# A minibinder against ribonuclease VapC

The target was the bacterial ribonuclease VapC.

Target sequence: MSGLAFFDTNILVYADDAARPEKQARAIALFAEHLRRGTAVVSLQVLQEYFAAATRKLGLAAEIAQRKVEILARARVVQFDATDIIAAIELHRLKQLSFWDALIVHAARCAGAAVLYTEDLHTGGVAGGVRVVNPFAKGSLLE

Starting binder sequence: MIDIKEFFDFDDFDKFEKALVSFFFNVFPPDSKYYKTFKLFYKRFKKKKKNNPDYTNADLIDKFGDFFAWIL

Predicted complex (target, then binder):
Amino acid sequence: MSGLAFFDTNILVYADDAARPEKQARAIALFAEHLRRGTAVVSLQVLQEYFAAATRKLGLAAEIAQRKVEILARARVVQFDATDIIAAIELHRLKQLSFWDALIVHAARCAGAAVLYTEDLHTGGVAGGVRVVNPFAKGSLLE
Amino acid sequence: MIDIKEFFDFDDFDKFEKALVSFFFNVFPPDSKYYKTFKLFYKRFKKKKKNNPDYTNADLIDKFGDFFAWIL
């Protein structure tokens, strides 16, 4: 599916981080655009990690963070079963990704995402057939 | 019903944009928590608009509405 974009947790946490206004503004704009177009993708793991980070690291009240998870859940949500874990292990072994990065890349692949937005992987690379983009890198071509 | 065109030039995107942006900076004044974030959000919108002249007043309202909905 052309235009699908998977959002890693760190991008979504920046959307609440007023201490980093440039990244905050970019993250809000990027996610909101994809959500409006029906092209935003996350996983259950991303929703879980977002709630934990928003409440524990950013100090959002649980009620506020819950409303934001409800917004995030309007994206396409990838769910894993055991075969997905095994596939992520294989990707980890074959592509020299960390296991946790392999889980993210596999979720993006399962969704058919063309792009994985994350700060934690090298921008411009291709991981498992998915183009990895750091939306905060200077001169991002996607924006 | 109020005819917004009496108070704003809805057919002139730049005049409408200035009025809407001014309204949002009243919501986020310079000493507010989200002033810098909104300023930078607007800066990115202007850059993207320059590269895509087909933006309409509806697109502007939608983009700024998305920002407002997330922040609040």
């Amino acid at each position: 599916m052309s235009g699908l974009a998977f959002f890693d947790t760190n991008i979504l946490v920046y959307a609440d981080d007023a201490a980093r206004p440039e990244k905050q503004a970019r993250a809000i704009a990027l996610f909101a655009e994809h959500l409006r177009r029906g092209t935003a993708v996350v996983s259950l793991q991303v929703l879980q990690e977002y709630f934990a980070a928003a409440t524990r690291k950013l100090g959002l009240a649980a009620e506020i963070a819950q409303r934001k998870v409800e917004i995030l859940a309007r994206a396409r949500v990838v769910q894993f079963d055991a075969t997905d874990i095994i596939a992520a292990i294989e990707l980890h072994r074959l592509k020299q990704l960390s296991f946790w990065d392999a889980l993210i890349v596999h979720a993006a692949r399962c969704a058919g995402a063309a792009v994985l937005y994350t700060e934690d992987l090298h921008t411009g690379g291709v991981a498992g057939g998915v183009r990895v983009v750091n939306p905060f890198a200077k001169g991002s071509l996607l924006e | 019903m109020i005819d917004i065109k009496e108070f704003f030039d809805f057919d002139d995107f730049d005049k409408f944009e200035k009025a809407l942006v001014s309204f949002f900076f009243n919501v986020f004044p310079p000493d507010s928590k989200y002033y810098k974030t909104f300023k930078l959000f607007y800066k990115r919108f202007k850059k993207k608009k320059k590269n895509n002249p087909d933006y309409t007043n509806a697109d502007l309202i939608d983009k700024f509405g998305d920002f407002f909905a997330w922040i609040l």

All structures and binding outcomes below were computed, and none was measured.

## The binder's C-terminal end and helix 2

Introducing Leu72→Val at the binder's C-terminus decreased its predicted affinity. Neither the starting design nor this mutant could be placed reliably on the target, so no contact explained the loss. The starting design remained the baseline, the design to beat.

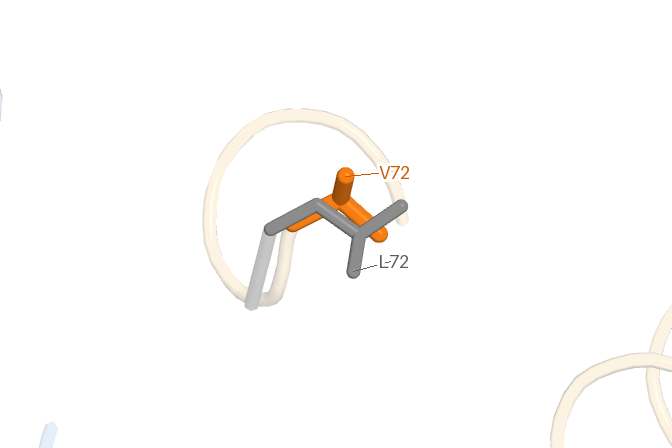
Leu72→Val, with no target residue close enough to draw; close-ups show the old side chain in gray, the new one in orange and target residues in blue. Throughout, dashed lines are the polar contacts of just the one model drawn; the text goes by what most predictions agree on, which may be fewer bonds.

Swapped into the baseline, Tyr34→Arg/Arg44→Met in helix 2 impaired predicted binding. The binder still had no settled position on the target, and the effects of the two substitutions could not be separated. Both were dropped.

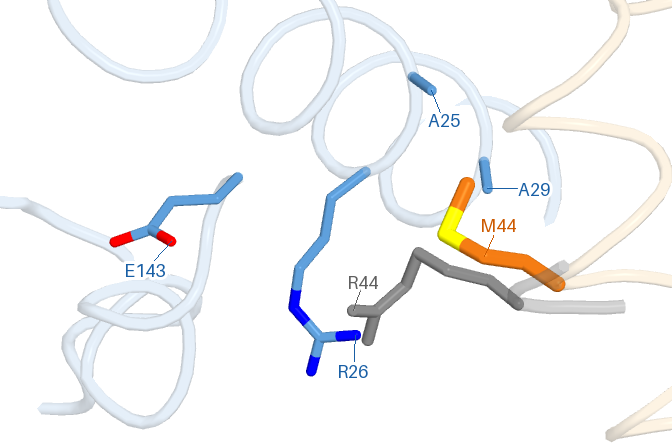
Arg44→Met, with target Ala25, Arg26, Ala29 and Glu143.

The Ala69→Glu mutant's predicted affinity rose above the baseline's. The model now placed the binder with confidence. Near the end of helix 3, Glu69 formed a salt bridge with target Arg74 and a backbone hydrogen bond to target Arg67. An acid beside this basic patch plausibly helped anchor the helix, and the mutant became the baseline.

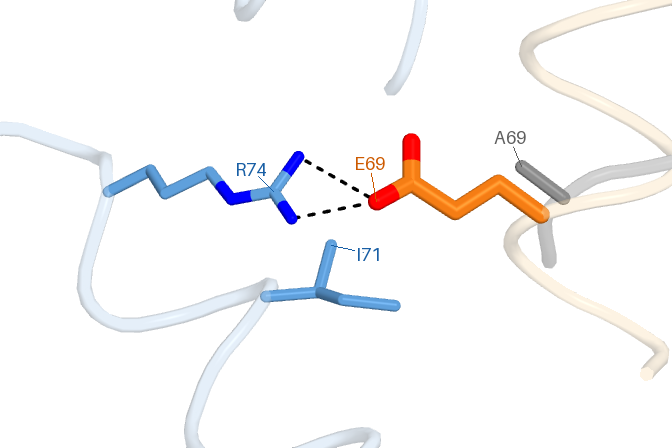
Ala69→Glu, with target Ile71 and Arg74.

Introducing Phe45→Leu into helix 2 increased predicted affinity, and the substitution was kept. Neither side chain touched the target consistently, so the contacts did not account for the gain.

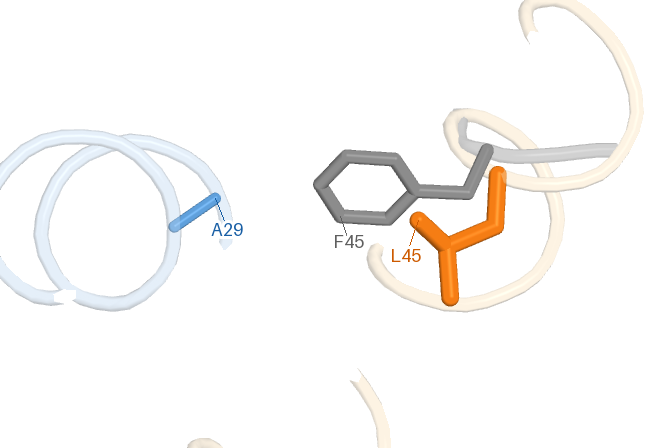
Phe45→Leu, with target Ala29.

## The tip of helix 3 and the helix 2 face

In the new baseline, Trp70→Phe severely impaired modelled binding and was discarded. Binder Trp70 had nestled among target Ala15, Asp16, Ile28, Tyr50, Lys68, Ile71 and Leu72. It had hydrogen-bonded to Asp16 and the backbone of Ala15, and made a backbone hydrogen bond with Lys68. With phenylalanine, the binder no longer docked reliably. A smaller ring with no hydrogen-bond donor probably could not satisfy this partly polar pocket.

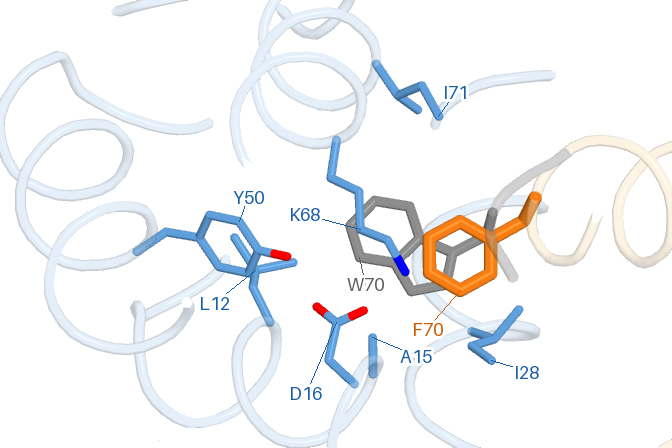
Trp70→Phe laid onto the earlier design's pose, with target residues including Ala15, Asp16, Ile28 and Tyr50.

The Tyr34→Arg mutant's predicted affinity sank far below the baseline's. Binder Tyr34 had rested against target Ala18 and Gln24, whereas the mutant had no dependable placement. A flexible, charged side chain may have been a poor replacement for a flat ring on this small patch. Tyr34 stayed.

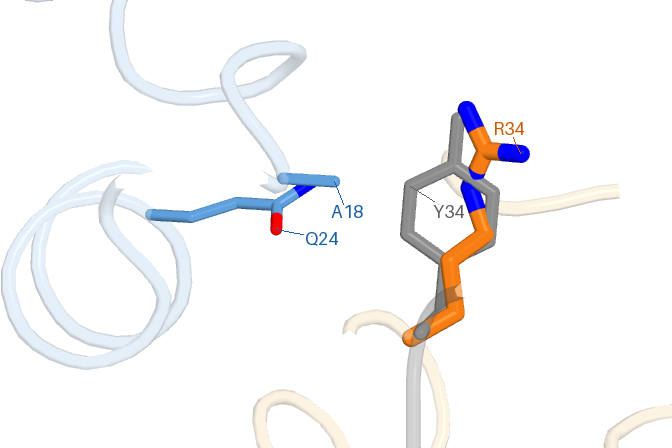
Tyr34→Arg, with target Ala18 and Gln24.

Introducing Arg44→Gln left predicted affinity about unchanged. Binder Arg44 had leaned on target Arg26, despite their like charges, and hydrogen-bonded to the backbone of target Leu141. Glutamine only grazed target Leu141 and Glu143. Elsewhere, binder Phe41 gained contact with target Ala25, while binder Asp62 lost its salt bridge to target Arg36. Relieved repulsion may have offset the lost contacts, and the baseline stood.

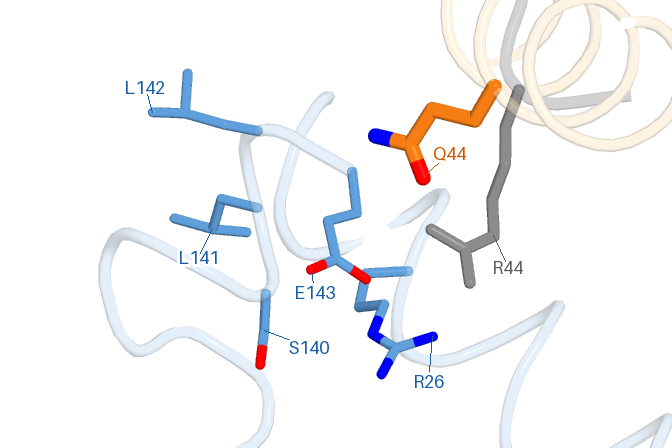
Arg44→Gln, with target Arg26 and the stretch from Ser140 to Glu143.

Made together, Glu69→Gln/Leu72→Ile weakened predicted binding and were not kept. Neutral Gln69 gave up the salt bridge to target Arg74 and only brushed that residue and target Ile71. Both binder positions also lost their backbone hydrogen bonds to target Arg67. The result fitted a role for the acid at position 69, although the isoleucine could have contributed.

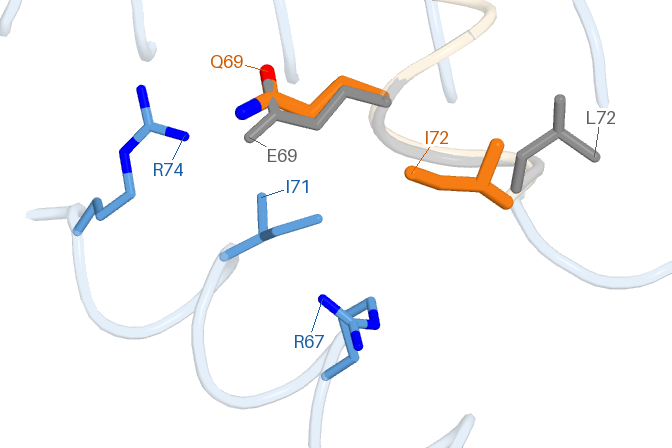
Glu69→Gln/Leu72→Ile, with target Arg67, Ile71 and Arg74.

The Trp70→Met mutant's computed affinity fell far below the baseline's. As with phenylalanine, the model could not settle on a bound arrangement. Methionine is hydrophobic but has neither the broad ring nor the NH group of tryptophan, suggesting that hydrophobicity alone was not enough for this pocket. Trp70 remained.

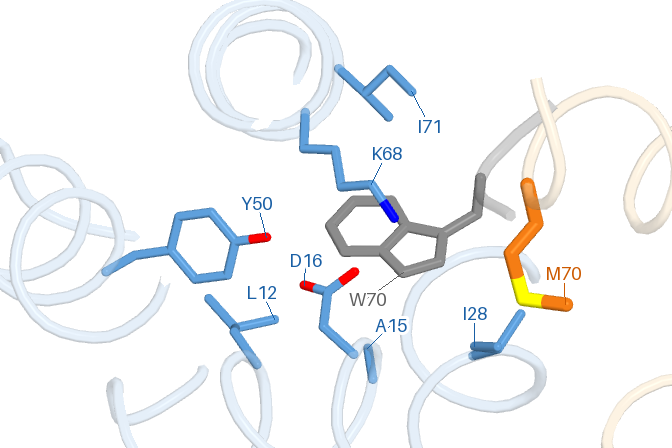
Trp70→Met laid onto the earlier design's pose, with target residues including Ala15, Asp16, Ile28 and Tyr50.

## Along the target helix from Pro21 to Arg36

Introducing Lys36→Glu/Asp66→Phe increased predicted affinity, and the pair entered the baseline. Binder position 36 lay against target Pro21 both before and after. In helix 3, Asp66 had touched target Ala32 and formed a salt bridge with target Arg36, whereas Phe66 spread across target Ile28, Phe31, Ala32, Leu35 and Ile71.

Binder Asp59 now paired with target Arg36, and binder Phe41 and Lys63 gained contact with target Ile28 and Ala32, respectively. Covering a hydrophobic patch with a ring was a plausible source of the gain, but neither substitution was tested alone.

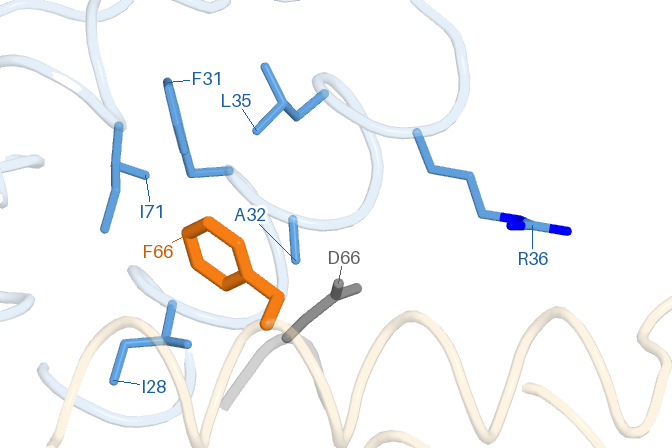
Asp66→Phe, with target Ile28, Phe31, Ala32, Leu35, Arg36 and Ile71.

Placed in this baseline, Lys63→Trp/Ile71→Asn impaired predicted binding. Binder Trp63 kept the lysine's contacts with target Ala32 and Glu33, but lost both the salt bridge to Glu33 and the like-charge encounter with target Arg36. Binder Ile71 had packed against target Ile28, while the polar asparagine made only glancing contact with target Ala15, Gln24 and Ile28. A new hydrogen bond from binder Tyr55 to target Glu33 apparently did not compensate. Either substitution could have caused the loss, and both were dropped.

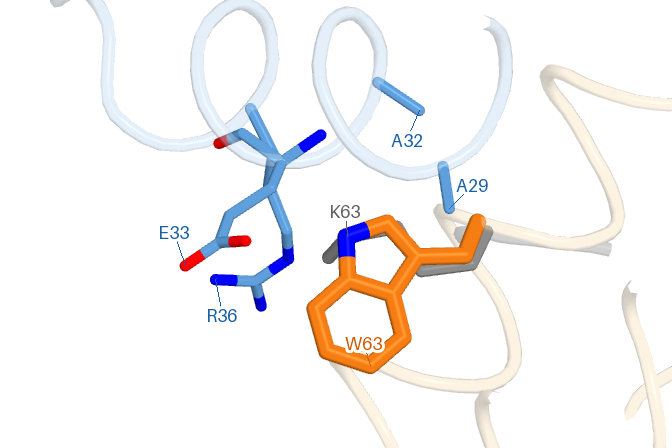
Lys63→Trp, with target Ala29, Ala32, Glu33 and Arg36.

The Tyr34→His/Glu36→Lys mutant's predicted affinity stayed roughly level with the baseline's, and it was not adopted. Histidine barely reached target Ala18 and Gln24, where tyrosine had sat against Ala18, and the restored lysine still met target Pro21. Unless the two effects cancelled, a smaller ring was acceptable at position 34 and charge mattered little at position 36. That pointed indirectly to Phe66 as the source of the earlier gain.

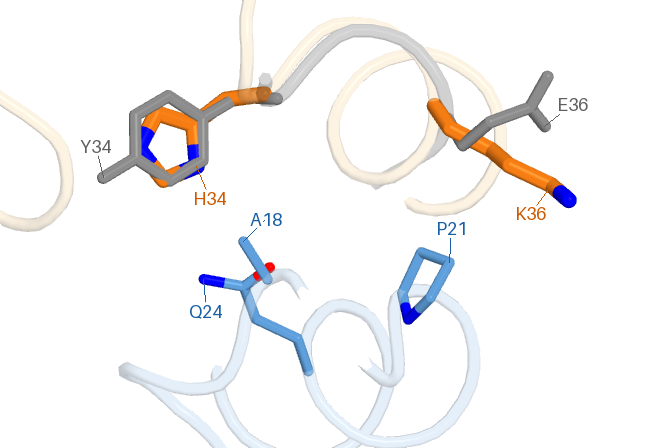
Tyr34→His/Glu36→Lys, with target Ala18, Pro21 and Gln24.

Introducing Phe41→Ile into helix 2 sharply decreased predicted affinity. The phenylalanine had covered target Ile28 and Ala29, while isoleucine touched Ala25 and Ile28 instead. Binder Arg44, Lys63 and Ile71 also lost their packing against target Arg26, Ala32 and Ile28, respectively. The shorter, branched side chain seemed to seat both binder helices less well, and Phe41 was retained.

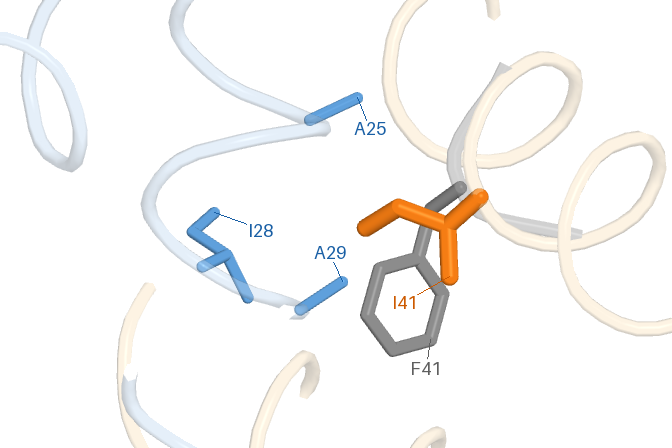
Phe41→Ile, with target Ala25, Ile28 and Ala29.

On its own, Lys63→Asp boosted predicted binding and was carried forward. Binder Lys63 had touched target Ala32 and paired with target Glu33, but it also lay close to the positive target Arg36. Aspartate gave up the first two contacts and formed a salt bridge with Arg36. Turning repulsion into attraction probably outweighed the costs, which included the loss of binder Asp62's bridge to that arginine and the approach of binder Lys48 toward it.

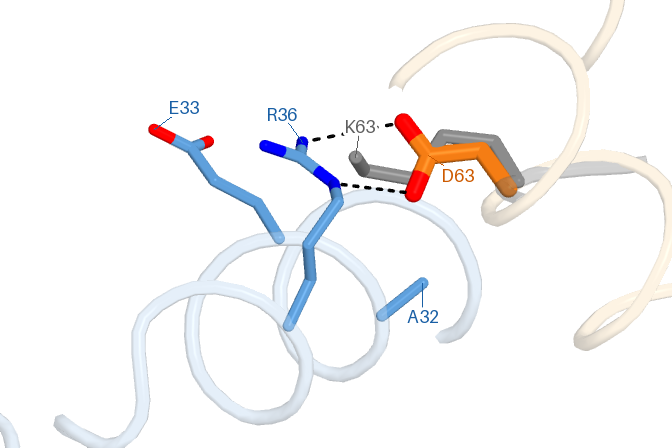
Lys63→Asp, with target Ala32, Glu33 and Arg36.

## Contacts from Ala15 to Ala29 of the target

The Phe41→Ile/Trp70→Tyr mutant's predicted affinity dropped far below the baseline's, and it was set aside. Binder Ile41 again traded target Ala29 for Ala25. Tyr70 stayed in the pocket and hydrogen-bonded to target Asp16 and Tyr50, but lost the contact with Ile28 and the bond to the Ala15 backbone. Elsewhere, packing against target Arg36 passed from binder Asp62 to Asp63, and binder Glu69 came away from target Ile71. Because Phe41→Ile alone had already caused a large predicted loss, the effect of tyrosine remained unknown.

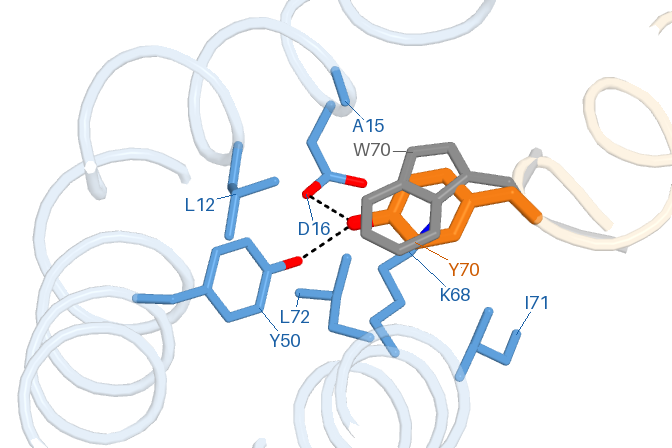
Trp70→Tyr, with target residues including Ala15, Asp16, Tyr50 and Lys68.

Introducing Glu36→Leu left predicted affinity essentially unchanged, and Glu36 was kept. Leucine lay against target Pro21 just as glutamate had, and binder Glu69 regained a backbone hydrogen bond to target Arg67. Acidic, basic and hydrophobic side chains had all made the Pro21 contact, suggesting that it demanded no particular chemistry.

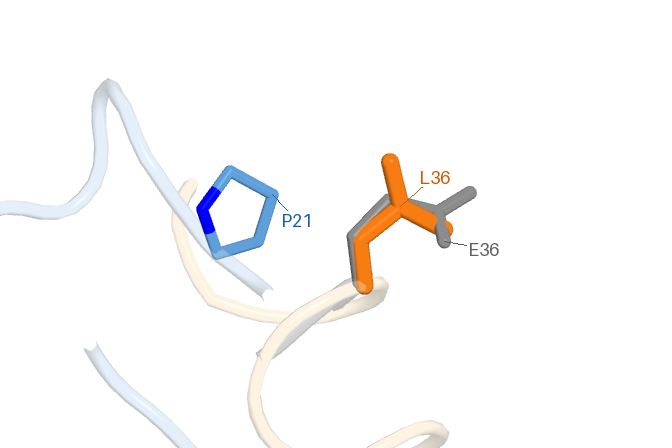
Glu36→Leu, with target Pro21.

## The resulting design and what VapC favors

The best design carried Lys36→Glu/Phe45→Leu/Lys63→Asp/Asp66→Phe/Ala69→Glu. It was predicted to bind far better than the starting design, with a confidently modelled interface.

Final binder sequence: MIDIKEFFDFDDFDKFEKALVSFFFNVFPPDSKYYETFKLFYKRLKKKKKNNPDYTNADLIDDFGFFFEWIL

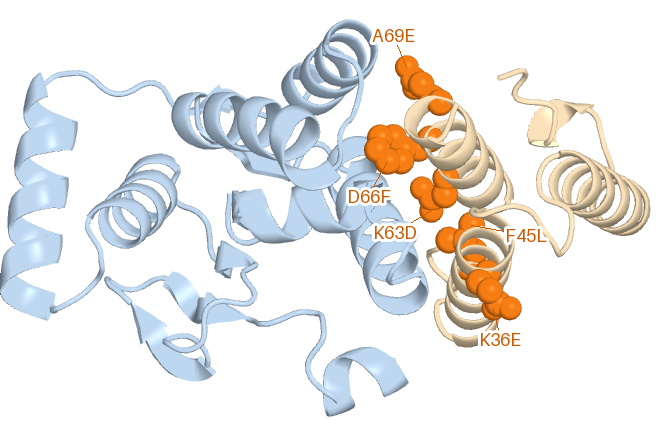
The whole final complex, with the target in pale blue, the binder in pale orange and the side chains that differ from the start as orange spheres.

The predictions favored an aromatic core on the binder. Trp70 filled the pocket around target Ala15, Asp16 and Tyr50, supplying both bulk and hydrogen bonds. Phe41 covered target Ile28 and Ala29. Phe66 covered the hydrophobic patch around target Phe31 and Leu35, although its benefit was inferred from a paired substitution.

Around that core, the predictions favored acids facing the target's arginines: binder Glu69 for Arg74, and binder Asp63, alongside Asp59, for Arg36. They also preferred leucine to phenylalanine at binder position 45, for reasons the contacts did not reveal. A ring appeared to suit position 34, while position 36 tolerated varied side chains and position 44 accepted glutamine.

The substitutions to avoid, given their large predicted losses, were phenylalanine or methionine at binder position 70, isoleucine at 41 and arginine at 34. Removing the acid at 69 or making position 71 polar also looked unfavorable, though each was tested only alongside another substitution.